# Designing a minibinder against tRNA 2-thiouridine synthesizing protein B

The target is tRNA 2-thiouridine synthesizing protein B from Vibrio cincinnatiensis.

Target sequence: MLHIVKKLEQLTWLPRYLQGDDTLLLVEQAVYACKASSPYYRYLPSDCAIYALQEDLAARGWLEVCADQVQIINTAAFVKMTVSIGKSIGW

Starting binder sequence: SSGLSSEEIKEKKVEIFLKIVAIIKKMSKDPDSPKNKKLIKEFKEYADELLKLGMSKKKTVNILNHYLDVWGSDEAKEMLKDIVEEIAQ

Co-folded model of the target and the binder:
Amino acid sequence: MLHIVKKLEQLTWLPRYLQGDDTLLLVEQAVYACKASSPYYRYLPSDCAIYALQEDLAARGWLEVCADQVQIINTAAFVKMTVSIGKSIGW
Amino acid sequence: SSGLSSEEIKEKKVEIFLKIVAIIKKMSKDPDSPKNKKLIKEFKEYADELLKLGMSKKKTVNILNHYLDVWGSDEAKEMLKDIVEEIAQ
Repeated sequence: MLHIVKKLEQLTWLPRYLQGDDTLLLVEQAVYACKASSPYYRYLPSDCAIYALQEDLAARGWLEVCADQVQIINTAAFVKMTVSIGKSIGW
Repeated sequence: SSGLSSEEIKEKKVEIFLKIVAIIKKMSKDPDSPKNKKLIKEFKEYADELLKLGMSKKKTVNILNHYLDVWGSDEAKEMLKDIVEEIAQ
């Protein structure tokens, strides 16, 4: 399942509901979790695919600070992902 | 179309959703633009085209609501609300 996270506070509870093949996409303010020194970084699951939206990182000047576990994707790749996923798109 | 492969249909859906994202962004940048009437009509036409390509109503609404959450201002959401509700029927 694809989980789109818009707010940092969602990271405090969302990982309880993740399964091993789930994907996490960080957008808007939630991209602040992608830096290893961020207080919210520790909530990122270690065994899920984690993406961050490029335009949101760029808008915040955070493109070069993402930890290795977070993959940067652009808008076209995000749209393609939402079309390709047969599972529900969650919060 | 009867001649399109599964992959070609998927690519067409992606192209249409990218046009929808562009509409949401344009309306969000300028909520008072006189062009917004035309953009609302285009949004509906693109959504109808997705359904004709075999998108389920449930999945289409789910994706559109997420795109509105990611890129839509409150004004853009309000302007497009009736169309999204119509698809969901």

All structures and changes in binding described here come from computation, not from measurement.

## Step 1: K10S and Y67N

Mutating the binder with K10S and Y67N sharply decreases predicted affinity relative to the parent, the best design so far. In the parent, Y67 on helix 3 lies against target F78, V79 and T82 and hydrogen-bonds to T82, while K10 on helix 1 only grazes target V83 and S84. The variant cannot be placed reliably on the target and is discarded. Losing the aromatic ring is the likelier cause, although this pair does not separate the two effects.

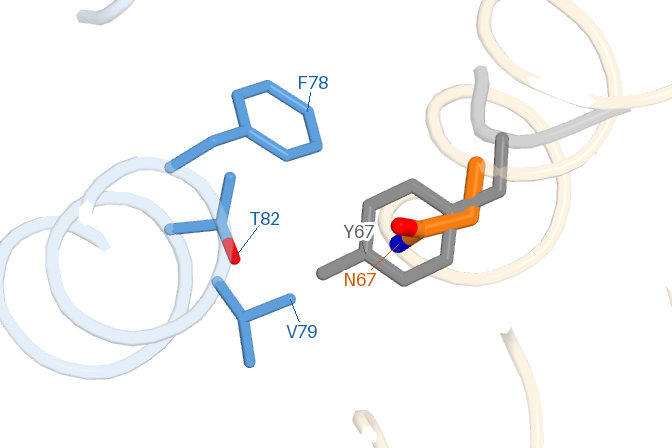
Y67N beside target F78, V79 and T82, with the old side chain in gray, the new one in orange and target residues in blue. Here and below, any dashes link polar atoms that lie close in one sampled model; only those that persist from model to model count as bonds in the text.

## Step 2: I63F

I63F, on helix 3, is disfavored by the calculation. The isoleucine contacts target T82, and phenylalanine reaches G86 as well. However, binder K59 loses its hydrogen bonds to the target backbone at V83 and I85, and binder N62 loses its bond to I89. These losses may outweigh the added contact, and the parent is kept.

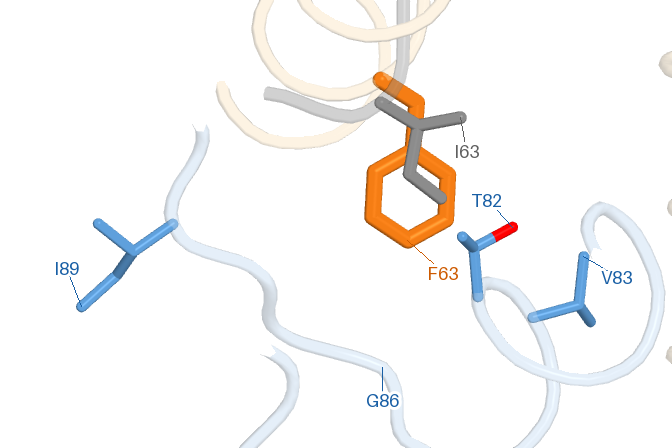
I63F with target T82, V83, G86 and I89.

## Step 3: Y67P

With Y67P, computed binding goes down steeply, and no dependable model of the complex emerges. Proline has neither the ring that covers target F78 and V79 nor the hydroxyl that bonds to T82. It also lacks a backbone NH, so it may distort helix 3. The mutation is dropped.

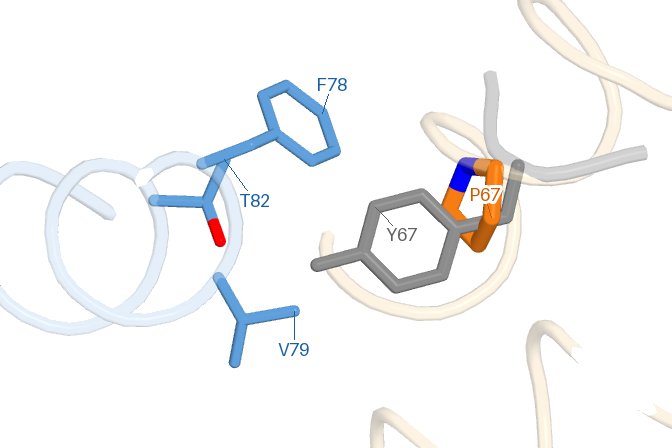
Y67P with target F78, V79 and T82.

## Step 4: L18K and Y67Q

The binder carrying L18K and Y67Q is predicted to bind far more weakly. In the parent, L18 on helix 1 rests against target A76 and V79, so the pair puts charged or polar groups in place of hydrophobic surface on both contacting helices. The variant's position on the target is uncertain, and either mutation could be responsible. Neither is kept.

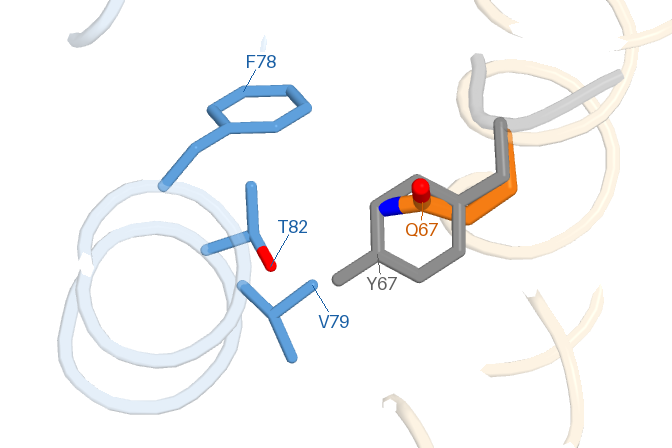
Y67Q, with the variant superimposed on the parent's pose, beside target F78, V79 and T82.

## Step 5: V70T

V70T leaves predicted affinity essentially unchanged. The valine, on helix 3, only brushes target I4, V27, E28 and L53. The similarly shaped threonine contacts target F78, while binder Y67 loses its contact there, and binder N62 trades a hydrogen bond to target I89 for bonds to S88. The contacts seem to be redistributed without net benefit, so the parent stands.

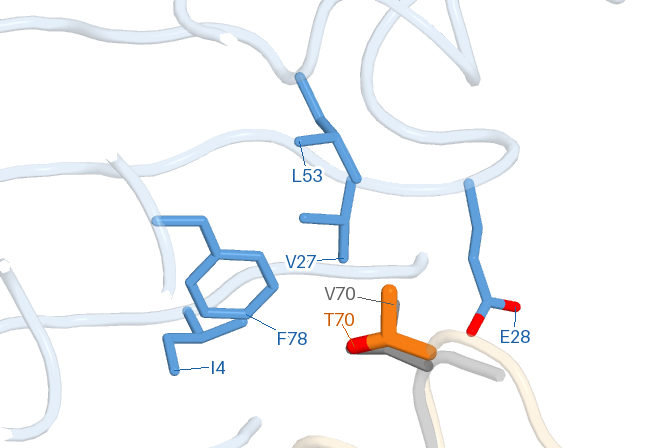
V70T with target I4, V27, E28, L53 and F78.

## Step 6: Y67N

Y67N alone is predicted to destabilize the complex severely, again leaving no reliable binding geometry. It is rejected, and it shows that the loss in step 1 does not require K10S. Asparagine can form hydrogen bonds, but it is short and polar. Together with the proline and glutamine variants, this suggests that the target surface at F78, V79 and T82 needs the broad ring that tyrosine supplies.

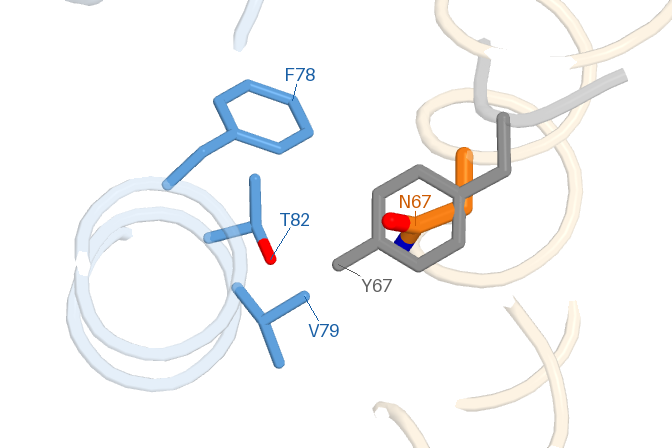
The single mutation Y67N with target F78, V79 and T82.

## Step 7: L50V and K59H

Predicted affinity increases with L50V and K59H, and this variant becomes the parent. Position 50, on helix 2, makes no lasting contact with the target as either residue. On helix 3, K59 hydrogen-bonds to the target backbone at V83 and I85, whereas H59 bonds to the backbone of T82 and lies against V83.

Elsewhere, binder V14 gains contact with target V79, binder N62 moves its hydrogen bonding from target I89 to S88, and binder Y67 loses contact with target F78. Histidine may suit this site by combining a polar group with a flat ring, but the gain cannot be assigned to either mutation alone.

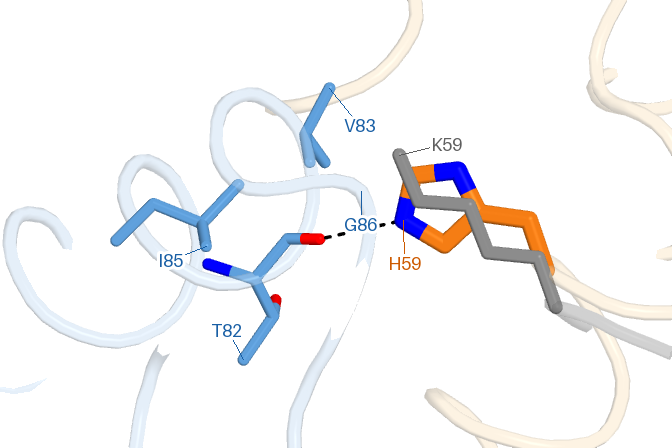
K59H with target T82, V83, I85 and G86.

## Step 8: K10R

Computed binding holds steady with K10R. Arginine, like lysine, only skims target V83 and S84. Exchanging one long, positive side chain for another at the edge of the interface appears to matter little, and K10 stays.

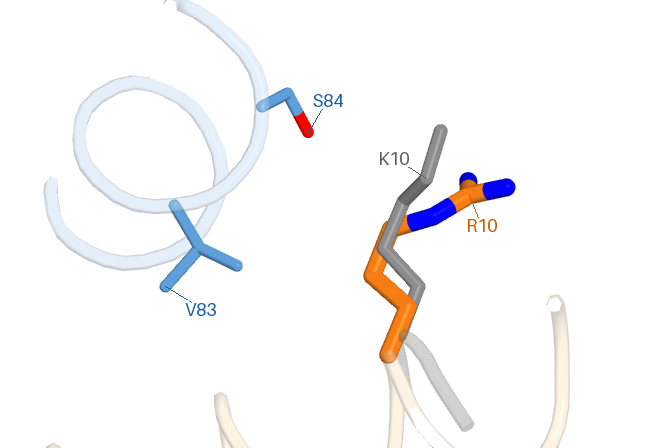
K10R with target V83 and S84.

## Step 9: I63Y

The calculation neither favors nor disfavors I63Y. Tyrosine keeps the isoleucine's contacts with target T82 and V83, reaches W91 and hydrogen-bonds to the T82 backbone. Meanwhile, binder H59 loses both its own bond to that backbone and its contact with V83. Y63 seems to take over the role of H59 more than add to it, and the mutation is not adopted.

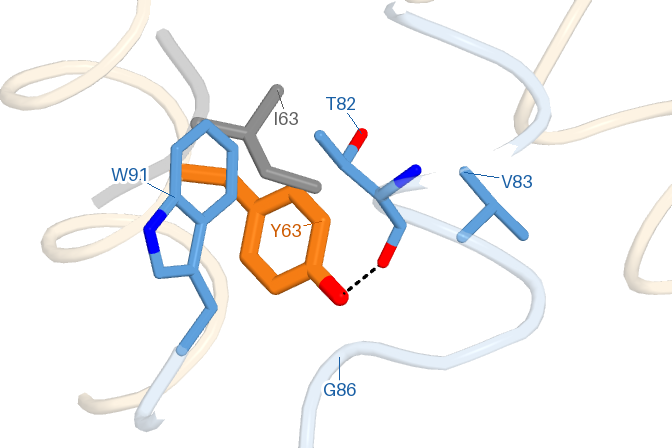
I63Y with target T82, V83, G86 and W91.

## Step 10: I63Q

I63Q is predicted to make the binder bind more weakly, so isoleucine is retained. Glutamine hydrogen-bonds to both the backbone and side chain of target T82, but no longer contacts V83. Its new bonds may not repay the cost of removing water from a polar amide. Hydrophobicity alone cannot explain this position, however, since phenylalanine is also disfavored, on an earlier parent, while tyrosine is tolerated.

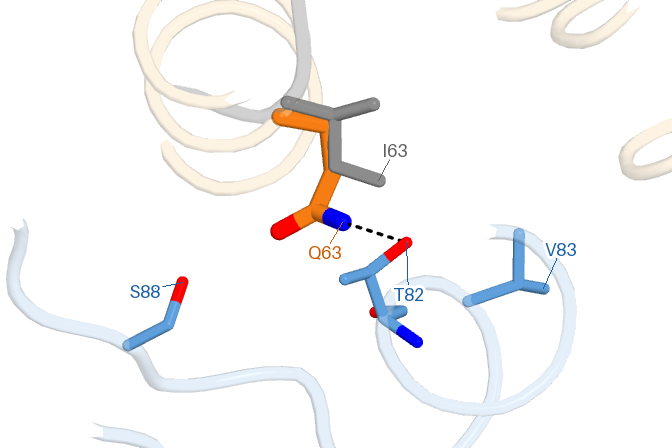
I63Q with target T82, V83 and S88.

## Step 11: W71Y

W71Y is favored by the calculation and is carried forward. The tryptophan, on helix 3, contacts target E55, T75 and F78 and hydrogen-bonds to E55. Tyrosine touches the same residues, adds L53 and directs its hydrogen bond to T75. Binder Y67 also regains contact with target F78. The smaller ring probably fits this partly hydrophobic, partly polar site better and lets both tyrosines settle against F78.

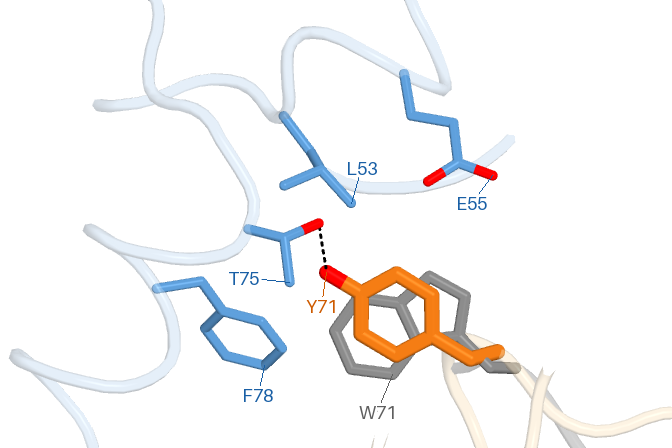
W71Y with target L53, E55, T75 and F78.

## Step 12: H66Q

Computed binding goes down with H66Q, which is not kept. H66, on helix 3, lies against target I4, S88 and I89, all in strands, and hydrogen-bonds to S88. Glutamine retains only the I4 contact, and binder H59 picks up a contact with target G86. The rigid histidine ring apparently spans these strands better than a flexible amide does.

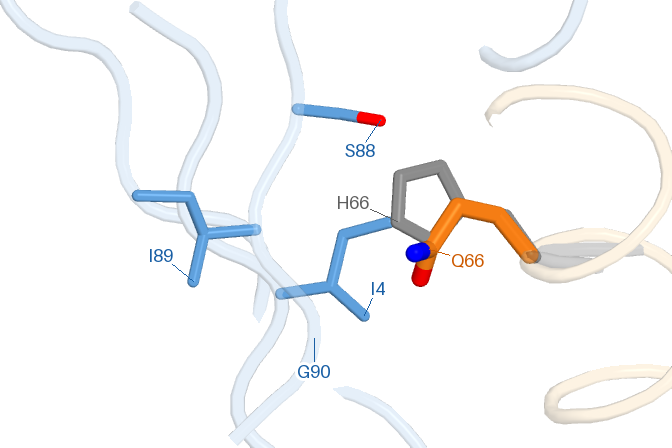
H66Q with target I4, S88, I89 and G90.

## Step 13: E7K and H66Q

Combining E7K with H66Q also decreases predicted affinity. Position 7, on helix 1, has no persistent target contact with either charge, and Q66 again gives up target S88 and I89. Step 12 shows that H66Q is enough to cause such a loss, and E7K does not rescue it. The parent is unchanged.

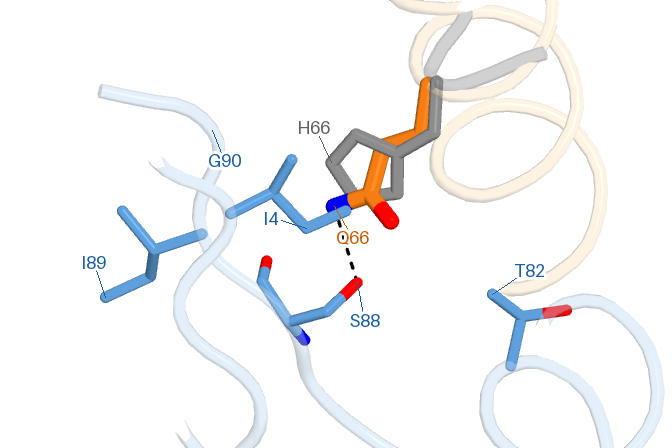
H66Q, in the double mutant, with target I4, T82, S88, I89 and G90.

## Step 14: E7K

On its own, E7K has no appreciable effect on computed binding and is set aside. Neither glutamate nor lysine engages the target here. This supports H66Q as the source of the loss in step 13.

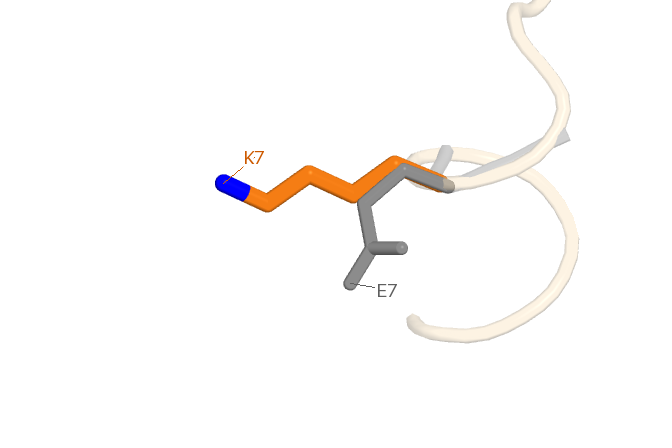
E7K, with no target residue close enough to be drawn.

## Step 15: L18M and K25Y

Together, L18M and K25Y are predicted to destabilize the complex, and both are discarded. Methionine preserves the leucine's contacts with target T75, A76 and V79. Further along helix 1, K25 forms a salt bridge with target E55, whereas the uncharged Y25 finds no stable partner. The missing salt bridge is the more visible explanation, although a poorer fit of methionine cannot be excluded.

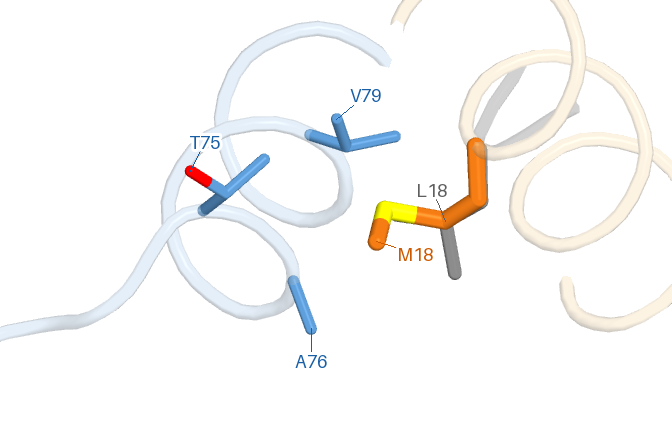
L18M with target T75, A76 and V79.

## Step 16: L18E

Predicted affinity decreases with L18E, so leucine stays. Glutamate still touches target A76 and V79 but loses T75, which binder V21 now contacts. Placing a carboxylate against these nonpolar side chains, with no salt bridge to compensate, is probably costly.

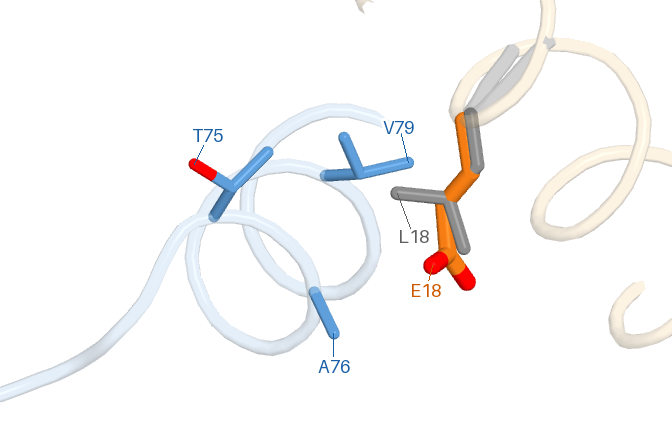
L18E with target T75, A76 and V79.

## Step 17: S2P

With S2P, the binder is predicted to bind more tightly, and the variant becomes the parent. Position 2 lies in the N-terminal loop, and neither serine nor proline makes sustained contact with the target. Proline restricts backbone motion, but the contacts do not explain the gain.

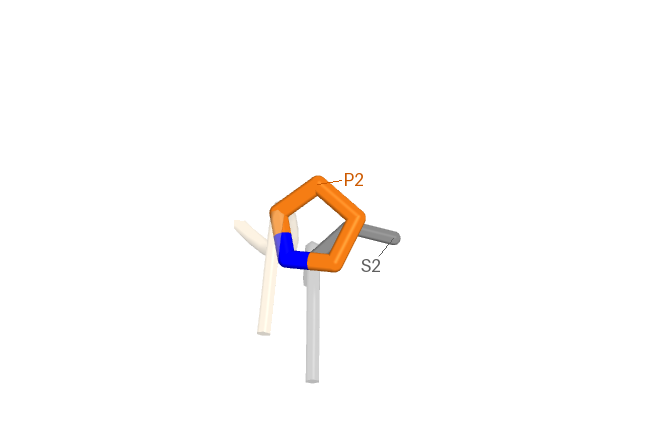
S2P, with no target residue near enough to be shown.

## Step 18: L18Y and K25H

L18Y with K25H is strongly disfavored by the calculation. Tyrosine contacts target T75 and A76 but loses V79, as do binder V14 and F17. H25 does not replace the salt bridge to target E55, and binder H59 shifts its contact from target V83 to G86. The bulky ring may pry helix 1 away from V79 while the loss of charge removes a second attachment. The effects are not separated, and the pair is rejected.

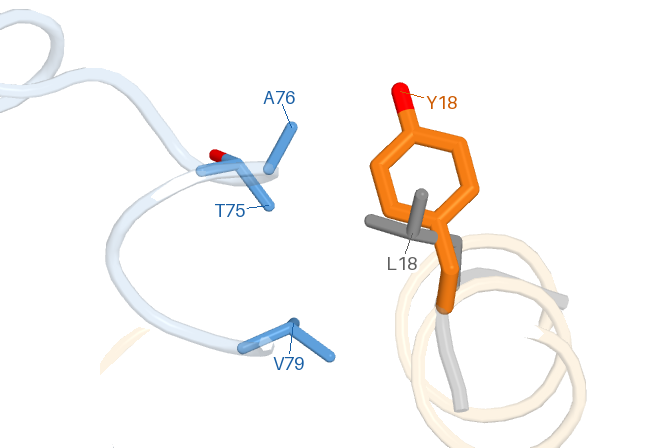
L18Y with target T75, A76 and V79.

## Step 19: M27I and H59K

Predicted affinity stays about the same with M27I and H59K, and the parent is kept. Position 27, on helix 1, makes no regular target contact before or after. The restored K59 hydrogen-bonds to the backbone of target V83 in place of T82 and lacks the histidine's close fit against V83. Unless M27I masks a loss, either residue serves at position 59, a further reason not to credit histidine alone for step 7.

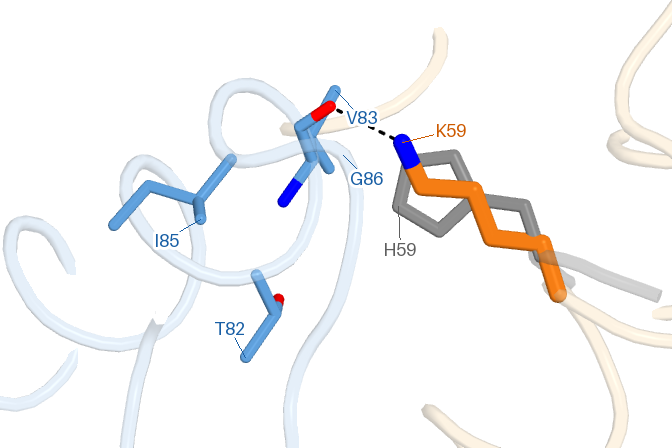
H59K with target T82, V83, I85 and G86.

## What the predictions favor against this target

The best design is the parent from step 17, carrying S2P, L50V, K59H and W71Y. Its interface is modelled with confidence, and its predicted affinity is far higher than that of the starting binder.

Final binder sequence: SPGLSSEEIKEKKVEIFLKIVAIIKKMSKDPDSPKNKKLIKEFKEYADEVLKLGMSKKHTVNILNHYLDVYGSDEAKEMLKDIVEEIAQ

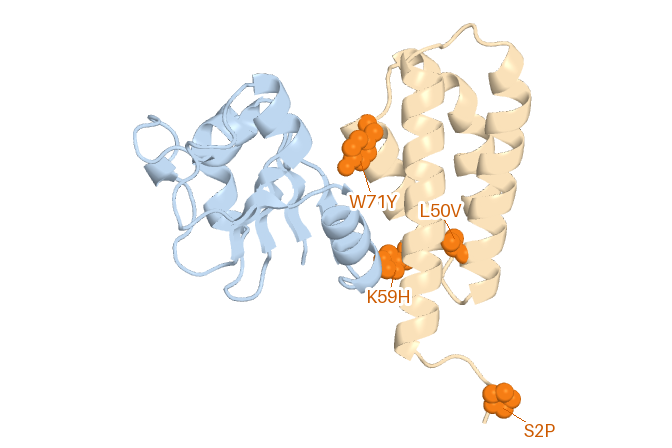
The final complex, with the target in pale blue, the binder in pale orange and side chains that differ from the start as orange spheres.

The predictions favor a binder that covers the target helix from T75 to V83 with aromatic and aliphatic side chains. Binder Y67 is the most sensitive position tested, with its ring against target F78, V79 and T82 and its hydroxyl bonded to T82. Beside it, tyrosine is preferred to tryptophan at position 71. On helix 1, binder V14, F17 and L18 surround target V79, and no variant that replaces L18 matches its parent. At binder position 63, isoleucine or tyrosine serves.

Polar contacts border this core. Binder H66 is preferred to glutamine against target I4, S88 and I89, and position 59 appears to accept histidine or lysine as a donor to the target backbone. The salt bridge from binder K25 to target E55 looks worth keeping, although K25 is never mutated alone. The final model also has binder N62 bonded to target S88 and binder D69 paired with target K6, neither tested by mutation.

The calculations argue against asparagine or proline at binder position 67, glutamate at 18, and glutamine or phenylalanine at 63. They also give no reason to add hydrogen bonds that displace existing ones or come at the expense of nonpolar contact.